User: The target is a GCN5-related N-acetyltransferase from Candidatus Kaiserbacteria: MTDERSTEFVLRRATIEDAECLFNWRNDPETRKHSKNNGIINWDEHLAWLLKSVGNYARGRMLYIAETIDGRPVGTVRADICKDDSYEISYTVAPEFRGKGVAKRMVVQFVREIIPQKSLVAHIQKGHASSEGVAKALGLHPVSENPLQDGVVMTEWR

The starting minibinder is: SDEVEEAAEEVLEQLVEQGLSRASFERIIRIIRKSLEEGGGPVAPFLSEVLRKIEEFLEEEEERQ

Backbone model:
């Protein structure tokens, strides 16, 4: 019998007031190291991106903050609907919560509560064990690889 | 541009649909103004248009009160 009601986190839509928190997570060196686009983003570009993200909620943009029950933000989860109706998942864990299994639990909860029974896709740097572990916990499997410049290989999981 | 205006309008519509308080709108205004004061990059026209639309919305709401 599976636990269908596991609710460790409060999941809420991001707002413009989350701009600084999301900015700091995005520009953290460890976050950037495993990202497809690993450059530093400046504040005005980030703010514009966040405003556009909020403006696209009615078009299916999903950008959520995960918090502990006592209100500490632990990370963010994003889902984008693709042309084939699959949902592309990406996420970031706050630096102080890394290495504690938070990513897996946060993303599993997000999928269960926000997009249950939807086809998922994720793009993961090959060899990034924590992200691969999250994808496996979602029941995904690697289906293709895309070598990038600089020797990095990105794997698509479905 | 029309694309900038449309994108800014979509932001305002979503913020209004969320039912934000006046205090929340005022905090968003301050965030945007501070970014614009620190410099104008390629996104400044978009930020300015969002700011203008929020301010007009709040003025119209005040006049209705």
């Amino acid at each position: 019998m599976t636990d269908e009601r596991s609710t460790e986190f409060v999941l809420r839509r991001a707002t413009i007031e989350d701009a600084e928190c999301l900015f700091n997570w995005r520009n953290d060196p460890e976050t950037r190291k495993h990202s497809k686009n690993n450059g530093i983003i400046n504040w005005d570009e980030h703010l514009a991106w966040l405003l556009k993200s909020v403006g696209n909620y009615a078009r299916g943009r999903m950008l959520y903050i995960a918090e502990t029950i006592d209100g500490r933000p632990v990370g963010t989860v994003r889902a984008d609907i693709c042309k084939d109706d699959s949902y592309e998942i990406s996420y970031t864990v706050a630096p102080e919560f890394r290495g504690k299994g938070v990513a897996k639990r946060m993303v599993v909860q997000f999928v269960r509560e926000i997009i249950p029974q939807k086809s998922l896709v994720a793009h993961i740097q090959k060899g990034h064990a924590s992200s691969e572990g999250v994808a496996k916990a979602l029941g995904l499997h690697p289906v293709s690889e895309n070598p990038l410049q600089d020797g990095v290989v990105m794997t698509e999981w479905r | 541009s029309d694309e900038v205006e449309e994108a800014a309008e979509e932001v305002l519509e979503q913020l209004v649909e969320q039912g934000l308080s006046r205090a929340s709108f005022e905090r968003i205004i301050r965030i945007i103004r501070k970014s614009l004061e620190e410099g104008g990059g390629p996104v400044a026209p978009f930020l300015s248009e969002v700011l203008r639309k929020i301010e007009e919305f709040l003025e119209e709401e005040e006049e209705r009160q």

Model: Every structure and every gain, loss or tie discussed here is computed rather than measured.

User: What happens with binder mutations V11R, V43I and L47M? V11 touches target L51, V43 meets target D44 and A48, and binder L47 rests against target L47 and A48.

Model: This variant ranks far worse, so the starting design remains the incumbent. No reliable binding geometry emerges. Placing arginine's charge against target L51 may be costly, but the mutations' effects cannot be separated.

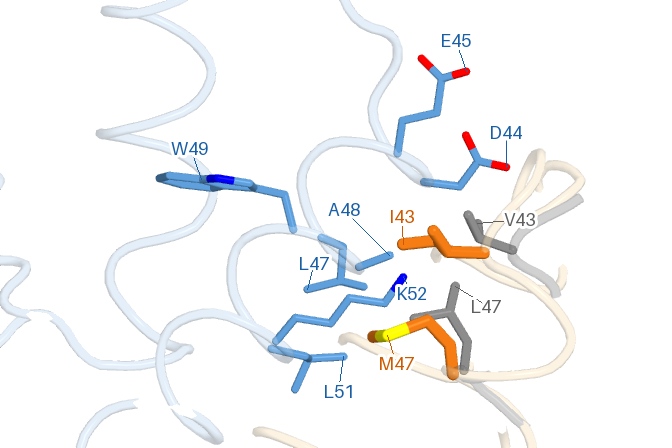
L47M and V43I overlaid on the earlier pose near target D44, L47 and A48, with old side chains gray, new ones orange and target residues blue. The close-ups each come from a single predicted structure, whose polar contacts are dashed; the text counts only contacts that most of the models share.

User: What about V11L, L15M and I32V? V11 and I32 contact target L51, while L15 grazes target V54.

Model: It ranks about the same, and the incumbent stays. L11 still contacts target L51, V32 only brushes it, and M15 grazes target G55. These hydrophobic swaps seem tolerated. Binder E17 also takes over from E10 in pairing with target R59.

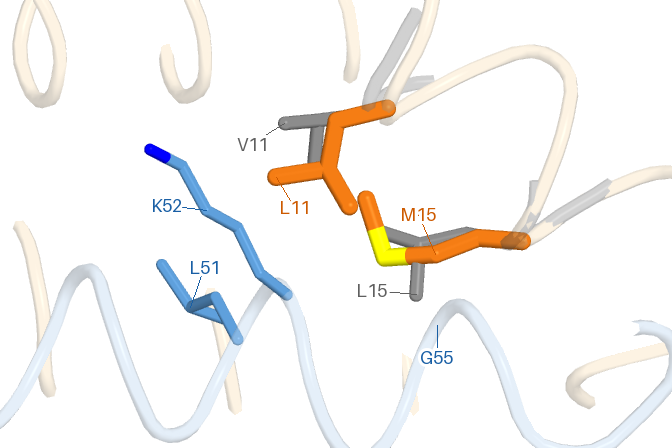
V11L and L15M near target L51 and G55, with the old binder overlaid on the new pose.

User: And E6A, Q14E and V43G? E6 grazes target R59, and V43 meets target D44 and A48. Q14 lies against target V54 and Y57 and hydrogen-bonds to the A58 backbone.

Model: Predicted stability is essentially unchanged, so none is kept. A6 has no lasting contact, and E14 retains the backbone bond while touching target G55 and A58. The backbones of binder G41 and G43 hydrogen-bond to target D44, perhaps offsetting the missing valine.

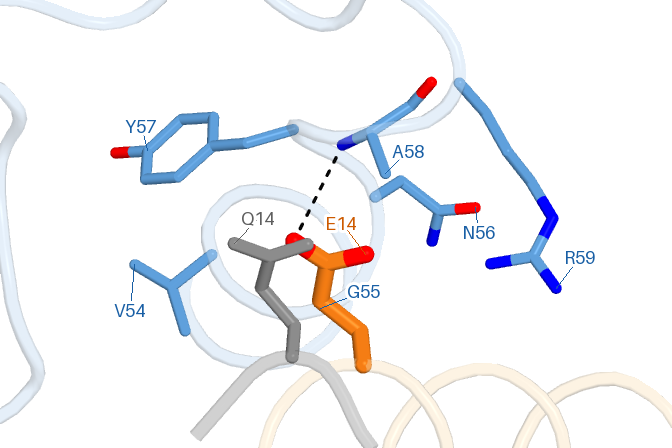
Q14E beside target V54, G55, Y57 and A58.

User: How do E10N, R27P and I28L fare? E10 and R27 form salt bridges with target R59 and E17, respectively, and I28 touches target I16.

Model: The variant is expected to be a weaker binder. N10 hydrogen-bonds to target R59 and L28 touches target I16 and L51, but P27 makes no steady contact. Losing both salt bridges probably hurts, and proline may disturb the binder's second helix.

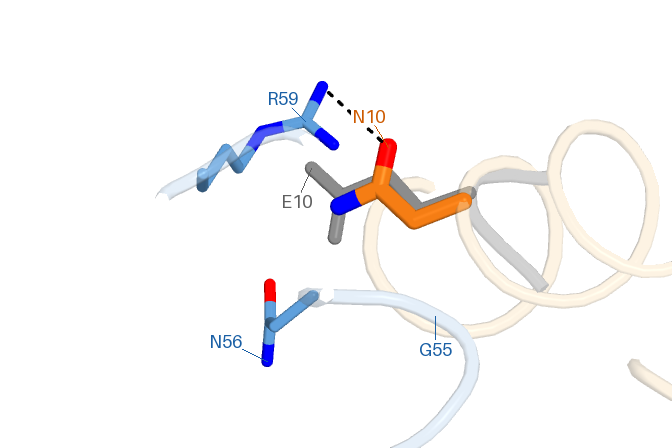
E10N near target G55, N56 and R59.

User: Suppose those salt-bridging residues change through E10F and R27Y, together with F46W? F46 lies against target A48, L51 and K52.

Model: That is predicted to destabilize the complex greatly. W46 keeps the same partners, F10 touches target R59, and Y27 meets target I16 and E17. Aromatic packing may be a poor substitute for the charge pairs, and binder V11 and Q14 lose packing too.

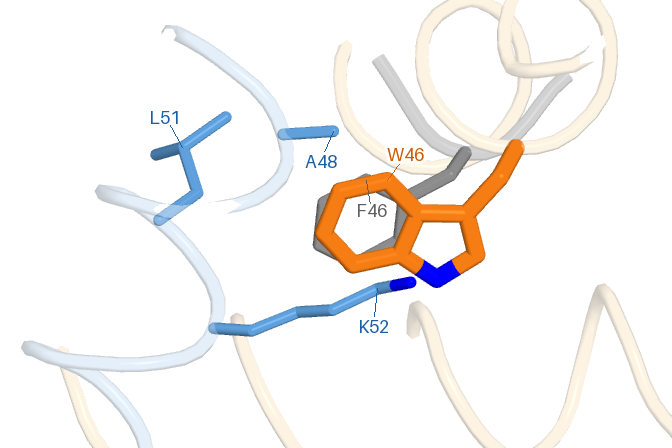
F46W against target A48, L51 and K52.

User: What do L15W, I31Q and G41K do? L15 and G41 graze target V54 and D44, respectively, while I31 sits against target I16 and L47.

Model: The design ranks far worse. W15 has no steady partner, Q31 touches target W43 instead, and K41 meets target D44. Polar glutamine plausibly suits the hydrophobic patch less well than isoleucine, though it is not tested alone.

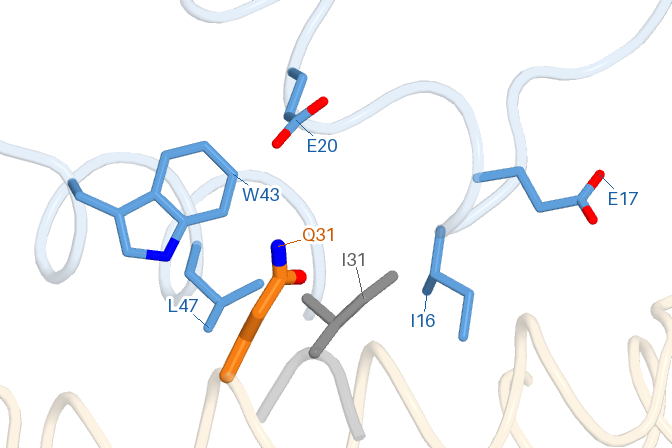
I31Q among target I16, W43 and L47.

User: And S24D, I28L and I32D? S24 brushes target E17, I28 contacts target I16, and I32 contacts target L51.

Model: A much weaker binder is expected, with no dependable pose to inspect. D24 might repel target E17, and D32 would put a charge beside a hydrophobic surface.

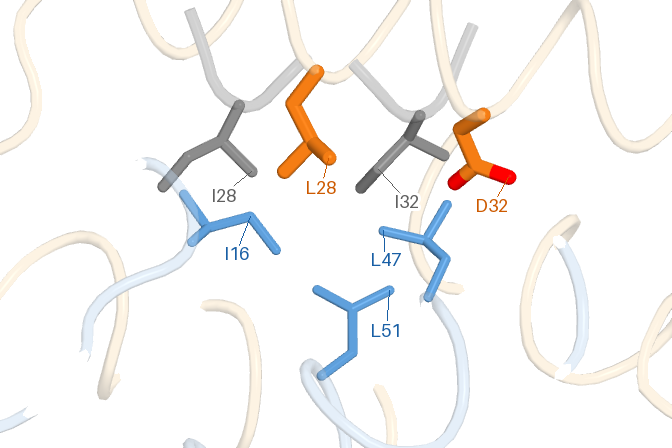
I28L and I32D near target I16, L47 and L51.

User: What about E10D, Q14E and G39Y? E10 pairs with target R59, Q14 contacts target V54, Y57 and A58, and G39 has no regular partner.

Model: This variant ranks better and becomes the incumbent. D10 keeps the salt bridge and touches target G55, E14 lies against target V54 and Y57, and Y39 reaches target W43 and D44. The added aromatic surface is a plausible contributor, but the credit belongs to the set.

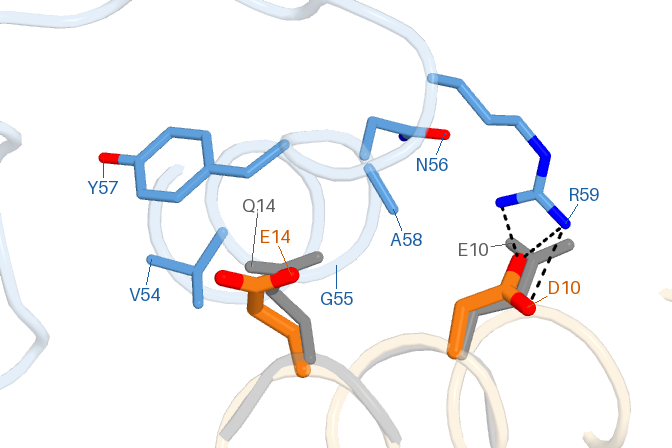
Q14E and E10D beside target V54, G55, Y57 and R59.

User: From there, what do Q18M, K34R and V43N do? Q18 grazes target V54 and Y57, K34 has no steady target contact, and V43 meets target D44 and A48.

Model: They are predicted to stabilize the complex, and all carry forward into the new incumbent. M18 rests on target R13 and T15, R34 stays uninvolved, and N43 keeps the packing while hydrogen-bonding to target D44. Binder E14 also gains a salt bridge with target R13. Broader packing and better polar pairing may both help.

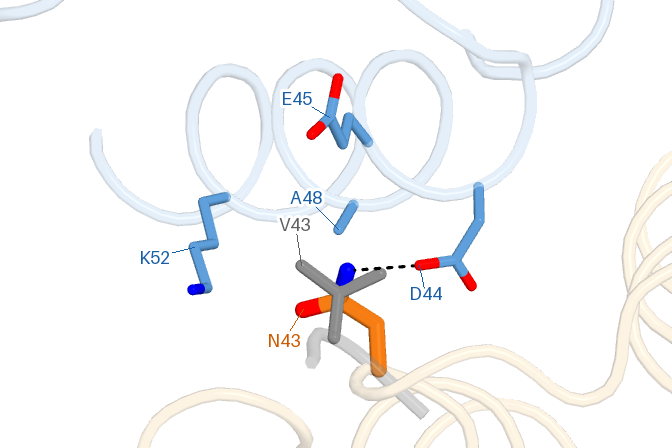
V43N near target D44 and A48.

User: How about D10N, E14D and S35V? D10 and E14 pair with target R59 and R13, respectively, and S35 hydrogen-bonds to target W43.

Model: The result ranks worse than the incumbent. N10 only grazes target R59, D14 switches its salt bridge to that arginine, and V35 touches target W43 and L47. Leaving target R13 without its acidic partner may explain part of the decline.

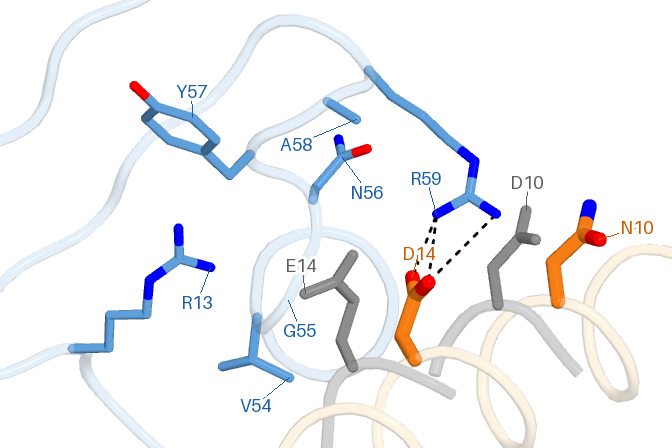
E14D and D10N near target R13, G55 and R59.

User: What follows from E14L, Y39I and A44N? Besides pairing with target R13, E14 touches target V54, G55 and Y57. Y39 contacts target W43, and A44 brushes target D44.

Model: The variant is expected to be a far weaker binder. Its placement is uncertain, so I can only suggest that removing both a charge pair and an aromatic contact is costly.

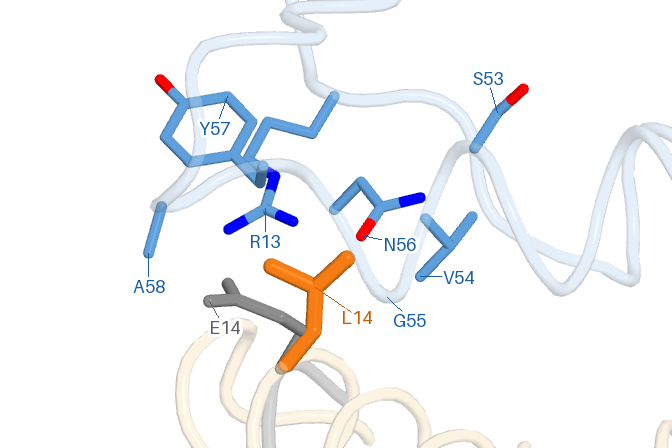
E14L overlaid on the earlier pose near target R13, V54 and Y57.

User: And M18R, I28K and G41D? M18 touches target R13 and T15, I28 touches target I16 and E17, and G41 grazes target D44.

Model: This ranks far worse, without a trustworthy pose. Like charges could repel at target R13 and D44, while lysine may be a poor cover for target I16.

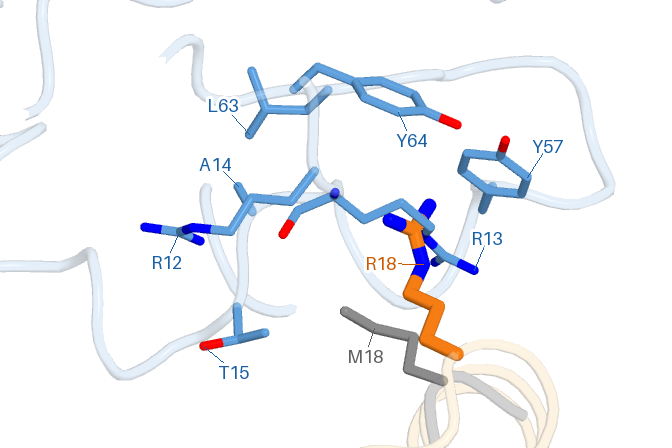
M18R overlaid on the earlier pose near target R13, T15 and Y57.

User: What about E14L, R27N and N43W? E14 and R27 form salt bridges with target R13 and E17, respectively, and N43 hydrogen-bonds to target D44.

Model: Together they are predicted to destabilize the complex sharply. L14 touches only target G55, and N27 hydrogen-bonds to target E17. W43 contacts target D44, E45 and A48, bonding to D44 through its own backbone. Those contacts apparently cannot repay the lost salt bridges.

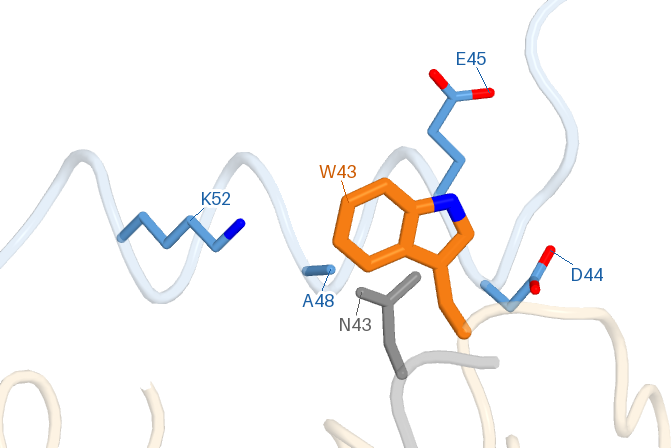
N43W beside target D44, E45 and A48.

User: How do R27E, Y39A and L47Q compare? R27 pairs with target E17, Y39 touches target W43, and binder L47 covers target L47, A48 and L51.

Model: They rank far worse, and no binding mode is clear. E27 probably repels target E17, while the other mutations remove nonpolar surface.

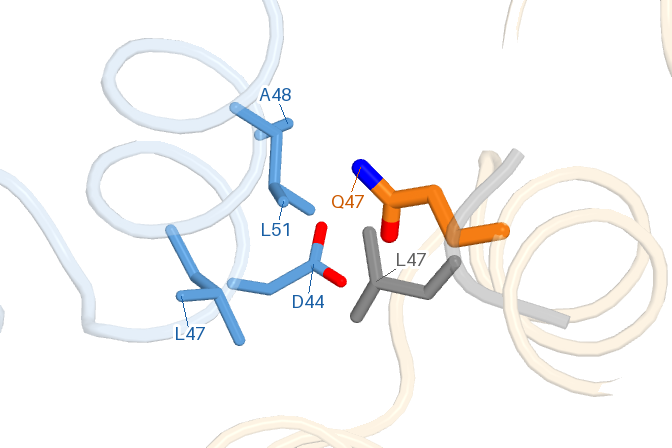
Binder L47Q overlaid on the earlier pose near target L47, A48 and L51.

User: Consider E14I, L15Y and I31L. E14 pairs with target R13, L15 now rests on target V54, and I31 contacts target I16 and L47.

Model: A much weaker binder is expected. The pose shifts: I14 touches target G55 and R59, Y15 hydrogen-bonds to the target L51 backbone, and L31 retains only target I16. Either the missing charge or the altered side-chain shapes could be responsible.

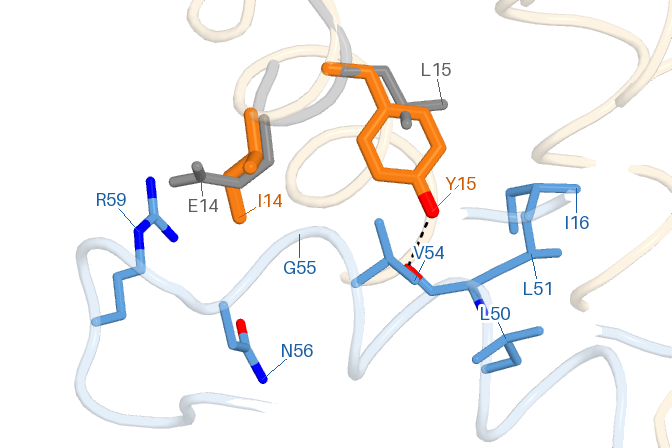
E14I and L15Y near target L51, G55 and R59, with the old binder overlaid on the new pose.

User: What do S24R, V50T and E59A change? S24 hydrogen-bonds to target E17, V50 brushes target L51, and E59 has no lasting target contact.

Model: The ranking is about level, so the incumbent stands. R24 forms a salt bridge with target E17, while T50 and A59 behave like their predecessors. The new bridge may add little because binder R27 already pairs with that glutamate.

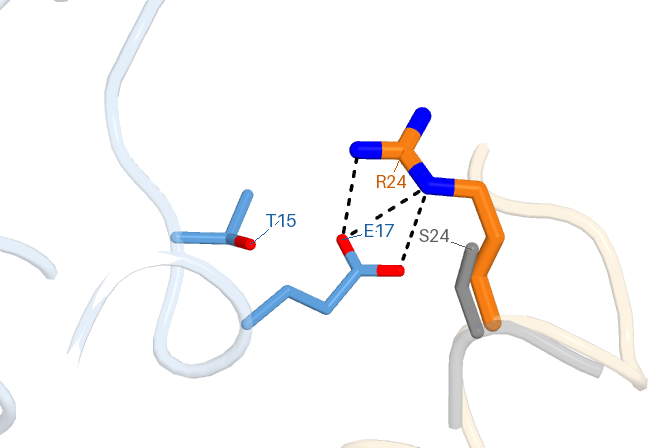
S24R near target T15 and E17.

User: And I32L, S35F and L47Y? I32 now grazes target L47 and L51, S35 hydrogen-bonds to target W43, and binder L47 covers target L47, A48 and L51.

Model: Expected binding is about the same, and the incumbent is retained. L32 contacts target I16 and L47, F35 meets target W43 and L47, and Y47 adds hydrogen bonding to target D44. Binder I31 loses contact with target L47, but the contacts do not clearly explain the tie.

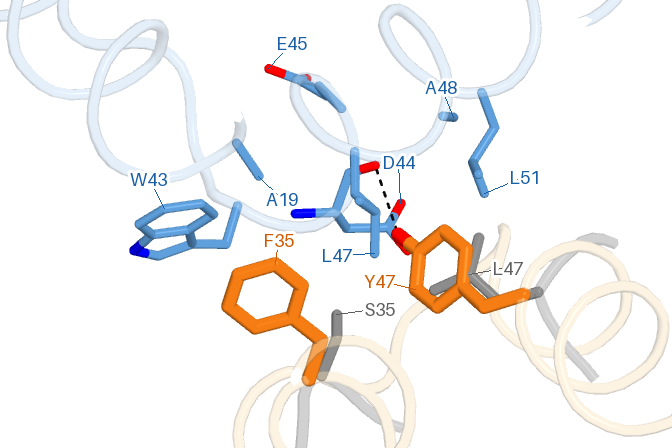
Binder L47Y and S35F near target W43, D44 and L47.

User: Which design ranks best overall?

Model: The one carrying E10D, Q14E, Q18M, K34R, G39Y and V43N ranks far better than the start, and its interface is confidently predicted: SDEVEEAAEDVLEELVEMGLSRASFERIIRIIRRSLEEYGGPNAPFLSEVLRKIEEFLEEEEERQ

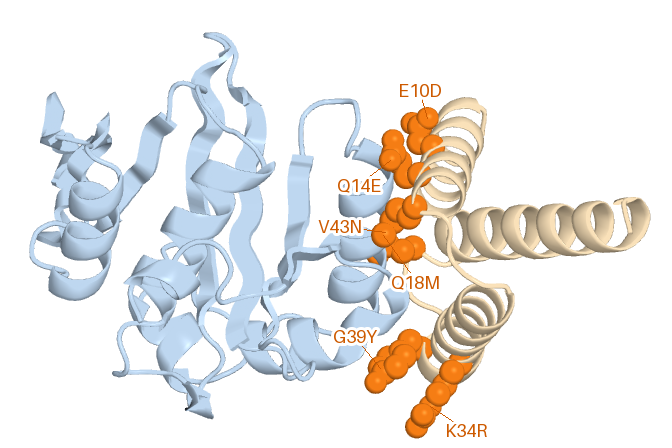
The whole final complex, with the target pale blue, the binder pale orange and side chains that differ from the start as orange spheres.

User: What does this target want from a binder?

Model: The predictions favor a hydrophobic center, with binder V11, L15, I28, I31, F46 and L47 covering target I16, L47, A48, L51 and V54. Around it they favor complementary charges: acids at binder positions 10 and 14 for target R59 and R13, and arginine at 27 for target E17. At the edges, the best design places M18 on target R13 and T15, Y39 on target W43, and hydrogen-bonding N43 beside target D44.

Because the mutations come in groups, these preferences are inferences. The predictions argue against charged or polar replacements such as V11R, I28K, I31Q, I32D and L47Q, and against giving up the salt bridges. Even leucine at binder position 28 or 31 appears only in variants that rank worse, so isoleucine is the safer choice there. Extra contacts alone do not ensure a better ranking.